# Mutating a minibinder against a Fis family transcriptional regulator

The target is a Fis family transcriptional regulator from Paraburkholderia caballeronis.

Target sequence: MSRKTRERRPGPARPPRTQGKSLLLPMAQSLAMQVSIDNHLTLEVLRRGAAESFHLASLRQATYFAMLLNAAGYGDARPGLFRETDDAITRCHASSEQTGIWRIDDDAFDLLCEVLTLHDRQLATVPMYGLMDATRKLQKAAQK

Starting binder: MKTKEEKLEEFADNQFKLIIEMVKVMMENDDEDEESEEEEEKAEEKIRKEIIKILKALEGKHGSELMAKVSELTGEK

Predicted complex (target, then binder):
């Protein structure tokens, strides 16, 4: 019987080793590319009217992620971008609920393209601790 | 014949790759610990459930209210 394996305790013995260097690096480039592709595909599905309500909610979530990261210093969004985008999502949400067809218009598409382009750059450069902090803030804001 | 809830869970699984990778990075020094692998799976499941909660909350909220809360967290006026 190996005492080495059984005496190891996950968590308490590992937290100091998981913190510094990996959290200071951005996510792997292949993962950032996959996230980007998923976001842009979600946008295209909405443009075509082939979406569900959670596709639009996902892009609202991405918009808020980008806003929080931009406020933390990752990005240089023009004034009003996030507010204009969220207003456009709100309009499209209301329209889609009425029609039953989940779709965005050309104005919302252009704004979301701006946001996702910014977000792609954020994902390529933001350290993992910055992503974790933004996630926590968004979770807190959404709980109510 | 998939329900909306099943579609939401599939969509959330695809979206959680970022969060799952973040958990794996945090657990990097535990690769040799088999118990850590079980804890990683539990943490991933918890994160997936939290993201699903966020998506459901976003479906049910008016954008201006949530935008105001997010703006407060950023310190913007």
């Amino acid at each position: 019987m190996s005492r080495k394996t059984r005496e190891r305790r996950p968590g308490p013995a590992r937290p100091p080793r998981t913190q510094g260097k990996s959290l200071l690096l951005p996510m792997a480039q292949s993962l950032a590319m996959q996230v980007s592709i998923d976001n842009h595909l979600t946008l295209e599905v909405l443009r075509r009217g082939a979406a569900e309500s959670f596709h639009l909610a996902s892009l609202r979530q991405a918009t808020y992620f980008a806003m929080l990261l931009n406020a933390a210093g990752y990005g240089d969004a023009r004034p009003g971008l996030f507010r204009e985008t969220d207003d456009a999502i709100t309009r499209c949400h209301a329209s889609s609920e009425q029609t039953g067809i989940w779709r965005i218009d050309d104005d919302a598409f252009d704004l979301l393209c701006e946001v996702l382009t910014l977000h792609d750059r954020q994902l390529a450069t933001v350290p993992m601790y910055g992503l974790m902090d933004a996630t926590r803030k968004l979770q807190k804001a959404a709980q109510k | 014949m998939k329900t909306k809830e099943e579609k939401l869970e599939e969509f959330a699984d695809n979206q959680f790759k970022l969060i799952i990778e973040m958990v794996k990075v945090m657990m990097e020094n535990d690769d040799e610990d088999e118990e850590s692998e079980e804890e990683e799976e539990k943490a991933e499941e918890k994160i997936r459930k939290e993201i699903i909660k966020i998506l459901k909350a976003l479906e049910g909220k008016h954008g201006s209210e949530l935008m105001a809360k997010v703006s407060e967290l950023t310190g913007e006026k």

All structures and binding effects here are model predictions, so experiments could tell a different story.

## Glu21Ile + Val25Thr + Asn29Trp

Glu21Ile + Val25Thr + Asn29Trp leaves predicted affinity about level with the starting binder. The new tryptophan reaches target Leu23, but binder positions 21 and 25 give up their packing on target Leu31 and Ser22. These changes may offset each other. The starting design remains the current lead.

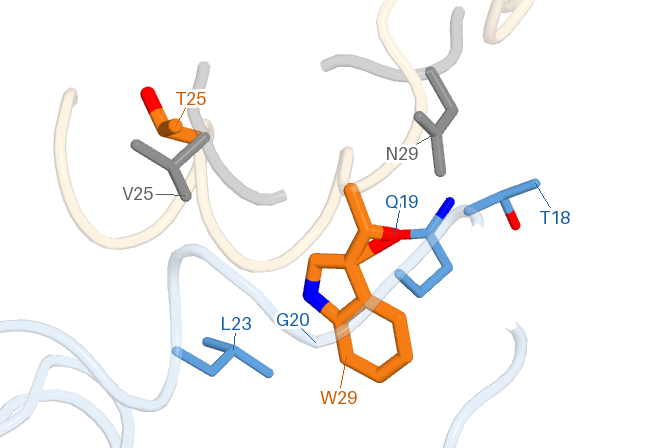
Asn29Trp and Val25Thr near target Thr18, Gln19 and Leu23, with the old binder overlaid on the new pose (old side chains gray, new ones orange, target residues blue). Throughout, dashed lines are the polar contacts of just the one model drawn; the discussion ignores those that don't recur across predictions.

## Glu35Lys

Glu35Lys is predicted to be harmless, with no benefit either. The original glutamate, in the binder's second helix, has no stable partner on the target, which may explain why reversing its charge matters little. The mutant's pose is too uncertain to interpret.

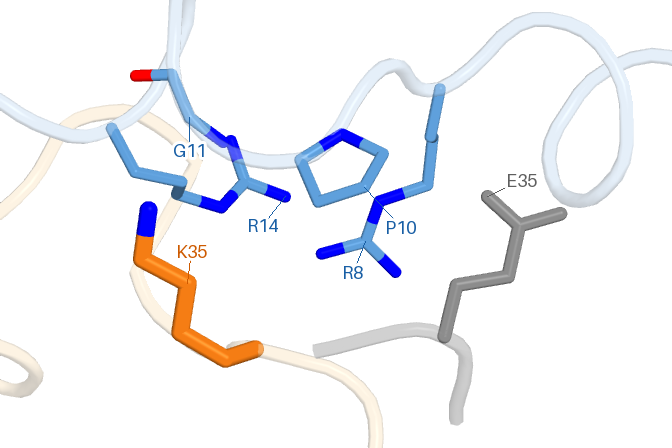
Glu35Lys overlaid on the earlier pose, near target Arg8, Pro10 and Arg14.

## Lys69Arg

With Lys69Arg, predicted affinity hardly moves. The lysine in the binder's third helix rests against target Ala141. Arginine keeps that contact, hydrogen bonds to the same residue's backbone and reaches target Lys144. Extra contacts at the target's tail apparently add little, and the lysine stays.

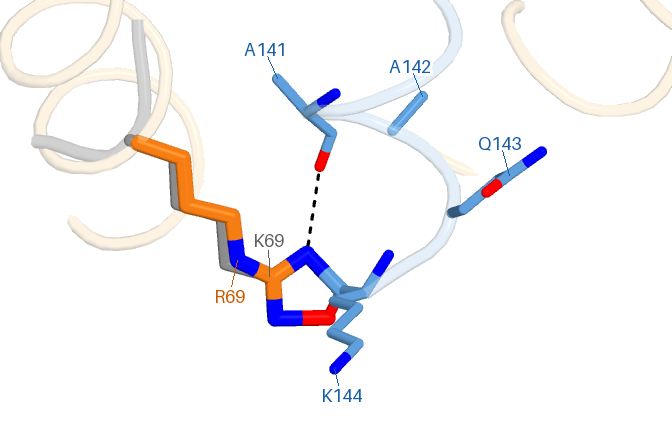
Lys69Arg beside target Ala141 through Lys144.

## Ile51Leu + Thr74Val + Glu76Met

Ile51Leu + Thr74Val + Glu76Met brings no clear predicted change and is not kept. In the current lead, binder Thr74 lies against target Met67, Leu68 and Ala71, while binder Ile51 and Glu76 only graze the target. Valine is about the size of threonine, but this mutant has no reliable pose to show how it fits.

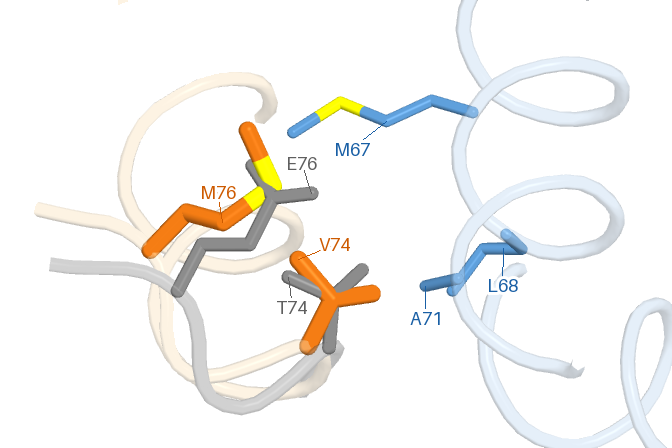
Thr74Val and Glu76Met with target Met67, Leu68 and Ala71.

## Leu18Phe + Leu66Trp

Leu18Phe + Leu66Trp is a predicted gain and becomes the current lead. In the binder's first helix, Leu18 packs only against target Met27, whereas phenylalanine also reaches target Val35 and Phe65. In the third helix, tryptophan keeps target Tyr64 and Ala141 and adds Ala142. Larger rings plausibly bury more nonpolar surface, though this mutant cannot divide the credit between them.

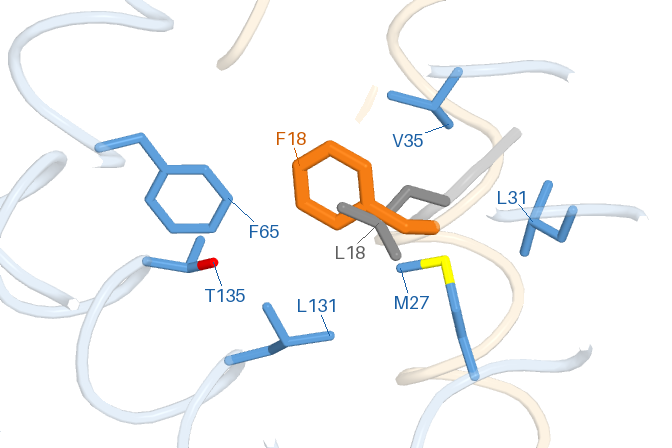
Leu18Phe among target Met27, Leu31, Val35, Phe65 and Leu131.

## Phe18Tyr + Glu28Asn

Phe18Tyr + Glu28Asn is about as likely to bind as the current lead, by the model. Tyrosine touches the same target residues as phenylalanine (Met27, Val35 and Phe65), so the site seems to tolerate a hydroxyl. Binder loop position 28 has no lasting contact before or after. Neither mutation is carried forward.

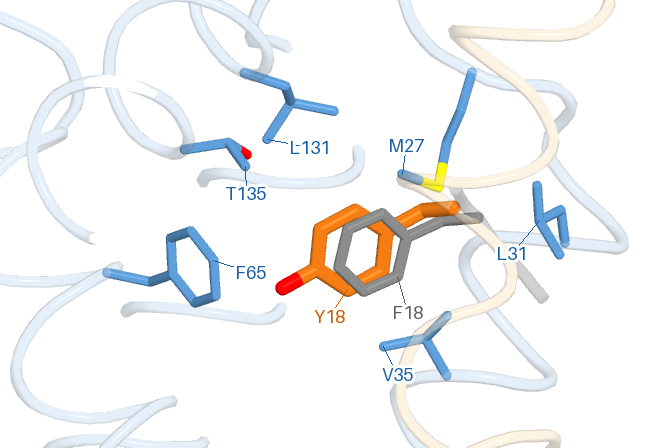
Phe18Tyr facing target Met27, Val35 and Phe65.

## Glu44Ile + Trp66Phe + Leu73Ile

For Glu44Ile + Trp66Phe + Leu73Ile, predicted affinity is higher, and all three enter the current lead. Phenylalanine retains target Tyr64, Ala141 and Ala142, so those contacts do not require tryptophan's bulk. Binder Ile73 meets target Lys137, Lys140 and Ala141 just as leucine does, and position 44 stays out of contact.

Binder Ile54 picks up target Leu138, perhaps reflecting a snugger fit, but the contacts do not reveal which mutation helps.

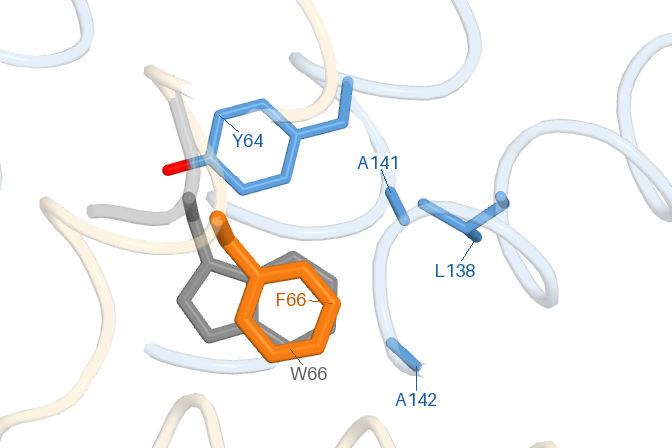
Trp66Phe between target Tyr64, Leu138, Ala141 and Ala142.

## Lys7Arg

Lys7Arg is predicted to be helpful and joins the current lead. Both side chains, near the start of the binder's first helix, form a salt bridge with target Glu52 and lie against target Phe54. Arginine also packs against Glu52 in this model. Its flat, charged guanidinium group may suit neighboring acidic and aromatic residues better than lysine's amine. Elsewhere, binder Lys61 gains a salt bridge to target Glu97.

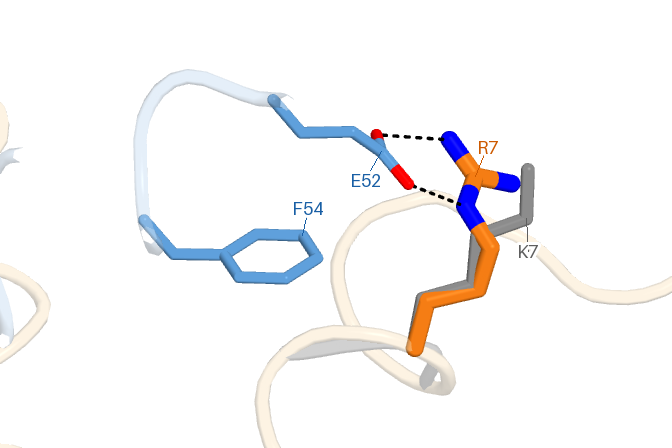
Lys7Arg next to target Glu52 and Phe54.

## Glu59Ala

Glu59Ala is more likely to bind, by the model, and takes over as the current lead. The glutamate in the binder's second helix hydrogen bonds to target Ser53 and the Phe54 backbone, and its own backbone bonds to target His93. Alanine merely packs against Ser53, while the His93 bond passes to binder Gly60. Binder Glu50 now hydrogen bonds to target Gln139, and the Lys61 salt bridge disappears.

Why would giving up hydrogen bonds help? Possibly they never repay the cost of stripping water from a carboxylate, and alanine also favors helices.

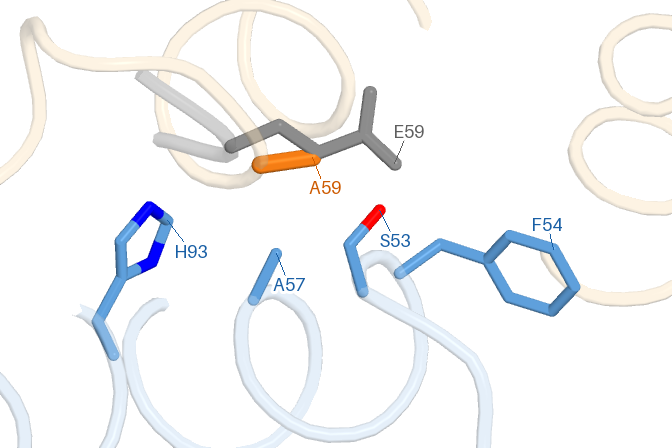
Glu59Ala near target Ser53, Phe54, Ala57 and His93.

## Met26Gln + Asp30His + Val70Ala

Met26Gln + Asp30His + Val70Ala gives a large predicted loss and is dropped. Binder Val70 sits against target Tyr64, Met67 and Leu68, a hydrophobic patch that alanine scarcely reaches. Binder Gln26 still touches target Met132, but puts a polar amide against it. Position 30 has no stable contact either way. Poorer packing at 70 is a reasonable suspect, although the glutamine could contribute too.

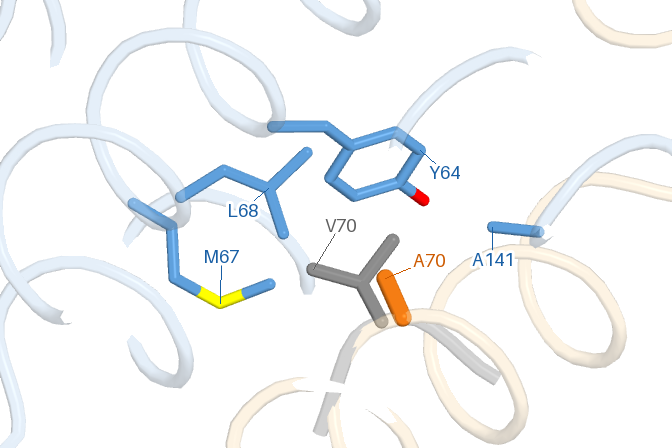
Val70Ala opposite target Tyr64, Met67, Leu68 and Ala141.

## Arg7Gly

Predicted affinity is much lower with Arg7Gly. Without a side chain, the salt bridge to target Glu52 is gone and target Phe54 is only brushed. Binder Lys4 also loses its hydrogen bond to target Ser53. Glycine tends to destabilize helices, so the damage may combine missing contacts with a looser first helix. Arginine stays.

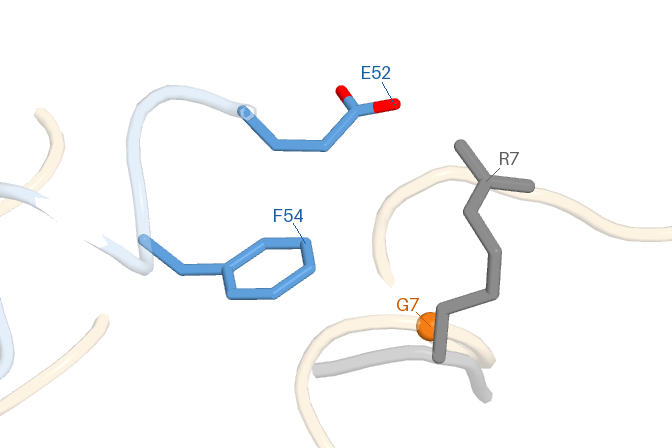
Arg7Gly alongside target Glu52 and Phe54.

## Glu28Arg

Glu28Arg comes out neutral in the prediction. In the current lead, this binder loop glutamate hydrogen bonds to target Ser22, while arginine only skims target Arg17 and Gln19. Together with the earlier asparagine, that suggests the position is permissive. The current lead is unchanged.

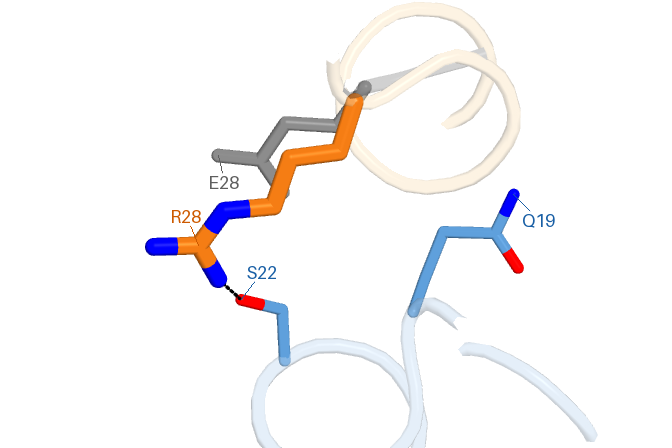
Glu28Arg near target Gln19 and Ser22.

## Arg7Met + Gly60Lys + Val70Thr

Arg7Met + Gly60Lys + Val70Thr is far less likely to bind, by the model, and is discarded. No trustworthy pose emerges, so any explanation rests on the old contacts. Methionine cannot form a salt bridge with target Glu52. Lysine may distort the binder loop where Gly60 bonds to target His93. Threonine brings a hydroxyl to the patch around target Leu68. Any of these could be responsible.

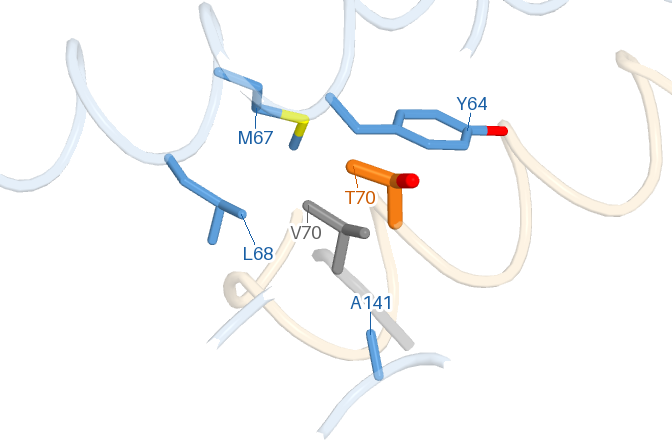
Val70Thr overlaid on the earlier pose, with target Tyr64, Met67 and Leu68.

## Lys77Glu

Lys77Glu makes no real difference to predicted affinity and is left out. The binder's terminal lysine has no persistent contact, and glutamate just grazes target Arg83. Opposite charges probably achieve little when they meet so loosely at a chain end.

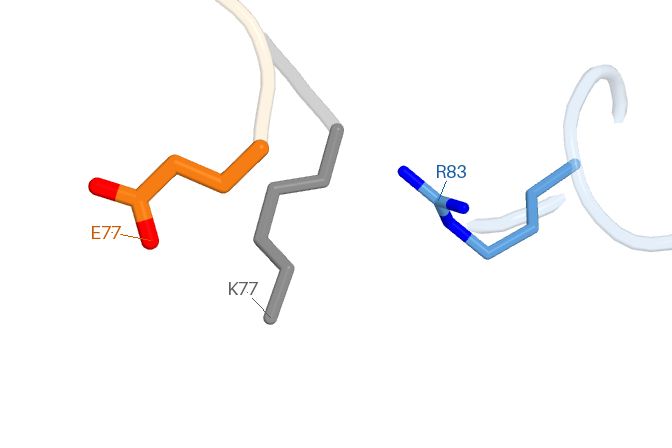
Lys77Glu near target Arg83.

## Asp30Glu

Predicted affinity is essentially unchanged by Asp30Glu. The mutation lengthens an acidic side chain in a binder loop, and neither version holds a contact with the target. Aspartate is retained.

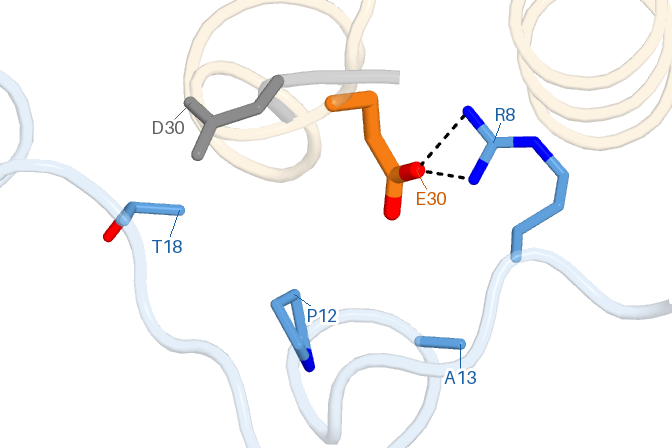
Asp30Glu with target Arg8, Pro12, Ala13 and Thr18.

## Asp30Asn

Asp30Asn is predicted to be harmless but offers no gain, so the current lead stands. Asparagine removes the charge and, like aspartate, finds no steady target partner. The negative charge here appears dispensable.

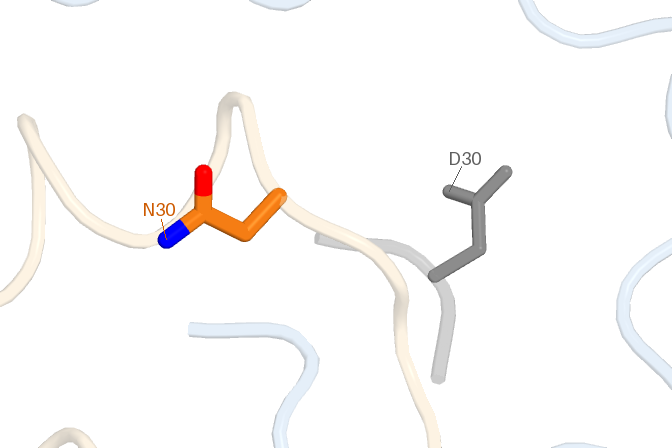
Asp30Asn with the old binder overlaid on the new pose and no target residue close enough to draw.

## Met27Arg + Leu58Glu + Ser64Met

Met27Arg + Leu58Glu + Ser64Met is predicted to be very harmful and is not adopted. In the current lead, binder Leu58 nestles among target Ala57, Arg60, Gln61 and Tyr64, while binder Met27 and Ser64 make little or no contact. Burying a carboxylate in leucine's place could be costly, even near an arginine. That remains a guess, since the mutant's pose is unreliable and the mutations come together.

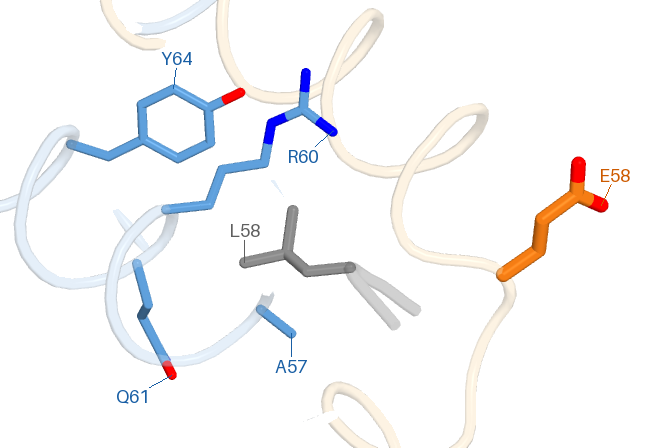
Leu58Glu overlaid on the earlier pose, among target Ala57, Arg60, Gln61 and Tyr64.

## Phe18Leu + Met67Phe

Phe18Leu + Met67Phe is a predicted loss, and neither mutation is kept. By now binder Phe18 touches target Met27, Leu31, Val35, Phe65 and Leu131, and leucine retains only Met27. At binder position 67, phenylalanine keeps methionine's contacts with target Tyr64, Met67, Phe82, Arg83 and Asp86. Losing the ring at 18 is the likelier cause, consistent with the earlier Leu18Phe mutant, although neither isolates it.

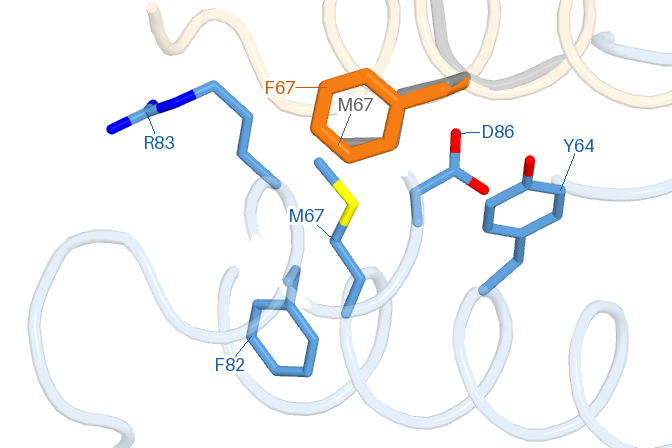
Met67Phe surrounded by target Tyr64, Met67, Phe82, Arg83 and Asp86.

## Leu8Glu

Leu8Glu lowers predicted affinity, so leucine stays. Both residues pack against target Phe54 from the binder's first helix, so the loss probably reflects the chemistry of that contact. A carboxylate is a poor partner for an aromatic face and may also be repelled by nearby target Glu52.

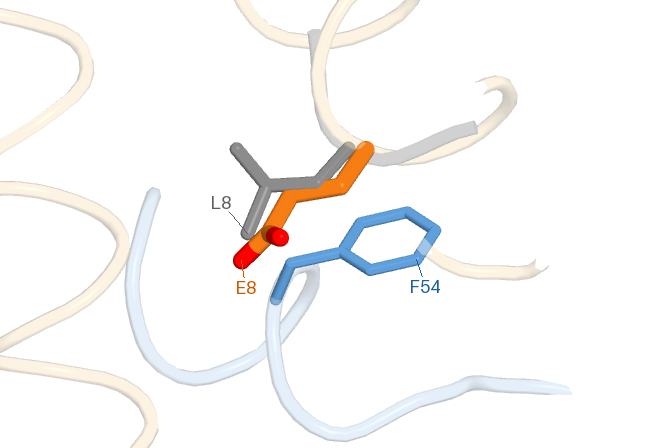
Leu8Glu against target Phe54.

## The final design and what the target wants

The best design overall carries Lys7Arg + Leu18Phe + Glu44Ile + Glu59Ala + Leu66Phe + Leu73Ile. The model rates it far more likely to bind than the starting binder and is confident about its interface.

Final binder: MKTKEERLEEFADNQFKFIIEMVKVMMENDDEDEESEEEEEKAIEKIRKEIIKILKALAGKHGSEFMAKVSEITGEK

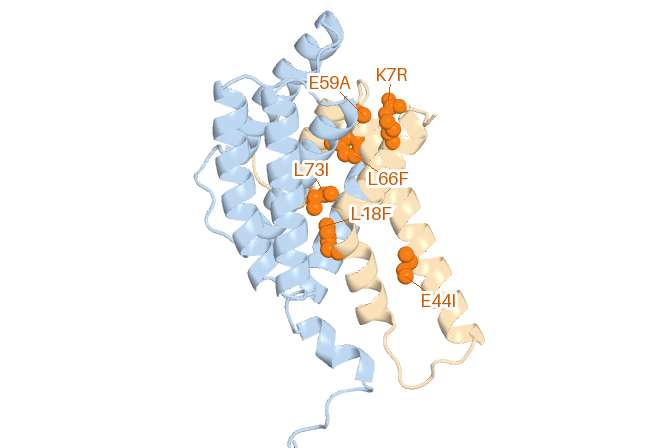
The final complex, with the target pale blue, the binder pale orange and side chains that differ from the start as orange spheres.

Around target Glu52 and Phe54, the predictions favor arginine at binder position 7 and a hydrophobic residue at 8, with binder Phe11 also covering Phe54. Next to target Ser53, a small alanine at binder position 59 does better than glutamate. Each preference at 7, 8 and 59 rests on a single-mutation comparison.

Evidence elsewhere comes from combined mutants. The predictions favor an aromatic ring at binder position 18, facing target Met27, Val35 and Phe65. Around target Tyr64 and its neighbors, they favor nonpolar binder residues: Leu58, Phe66 and Val70. Binder Met22 and Met26 cover target Met132, and binder Ile73 rests on the target's last helix.

By these predictions, avoid glycine at binder position 7 and an acid at 8, and be wary of shrinking 18 or 70 or making 58 or 70 polar. Changes confined to binder positions 28, 30, 35, 69 or 77 offer little predicted benefit, even when they add a hydrogen bond.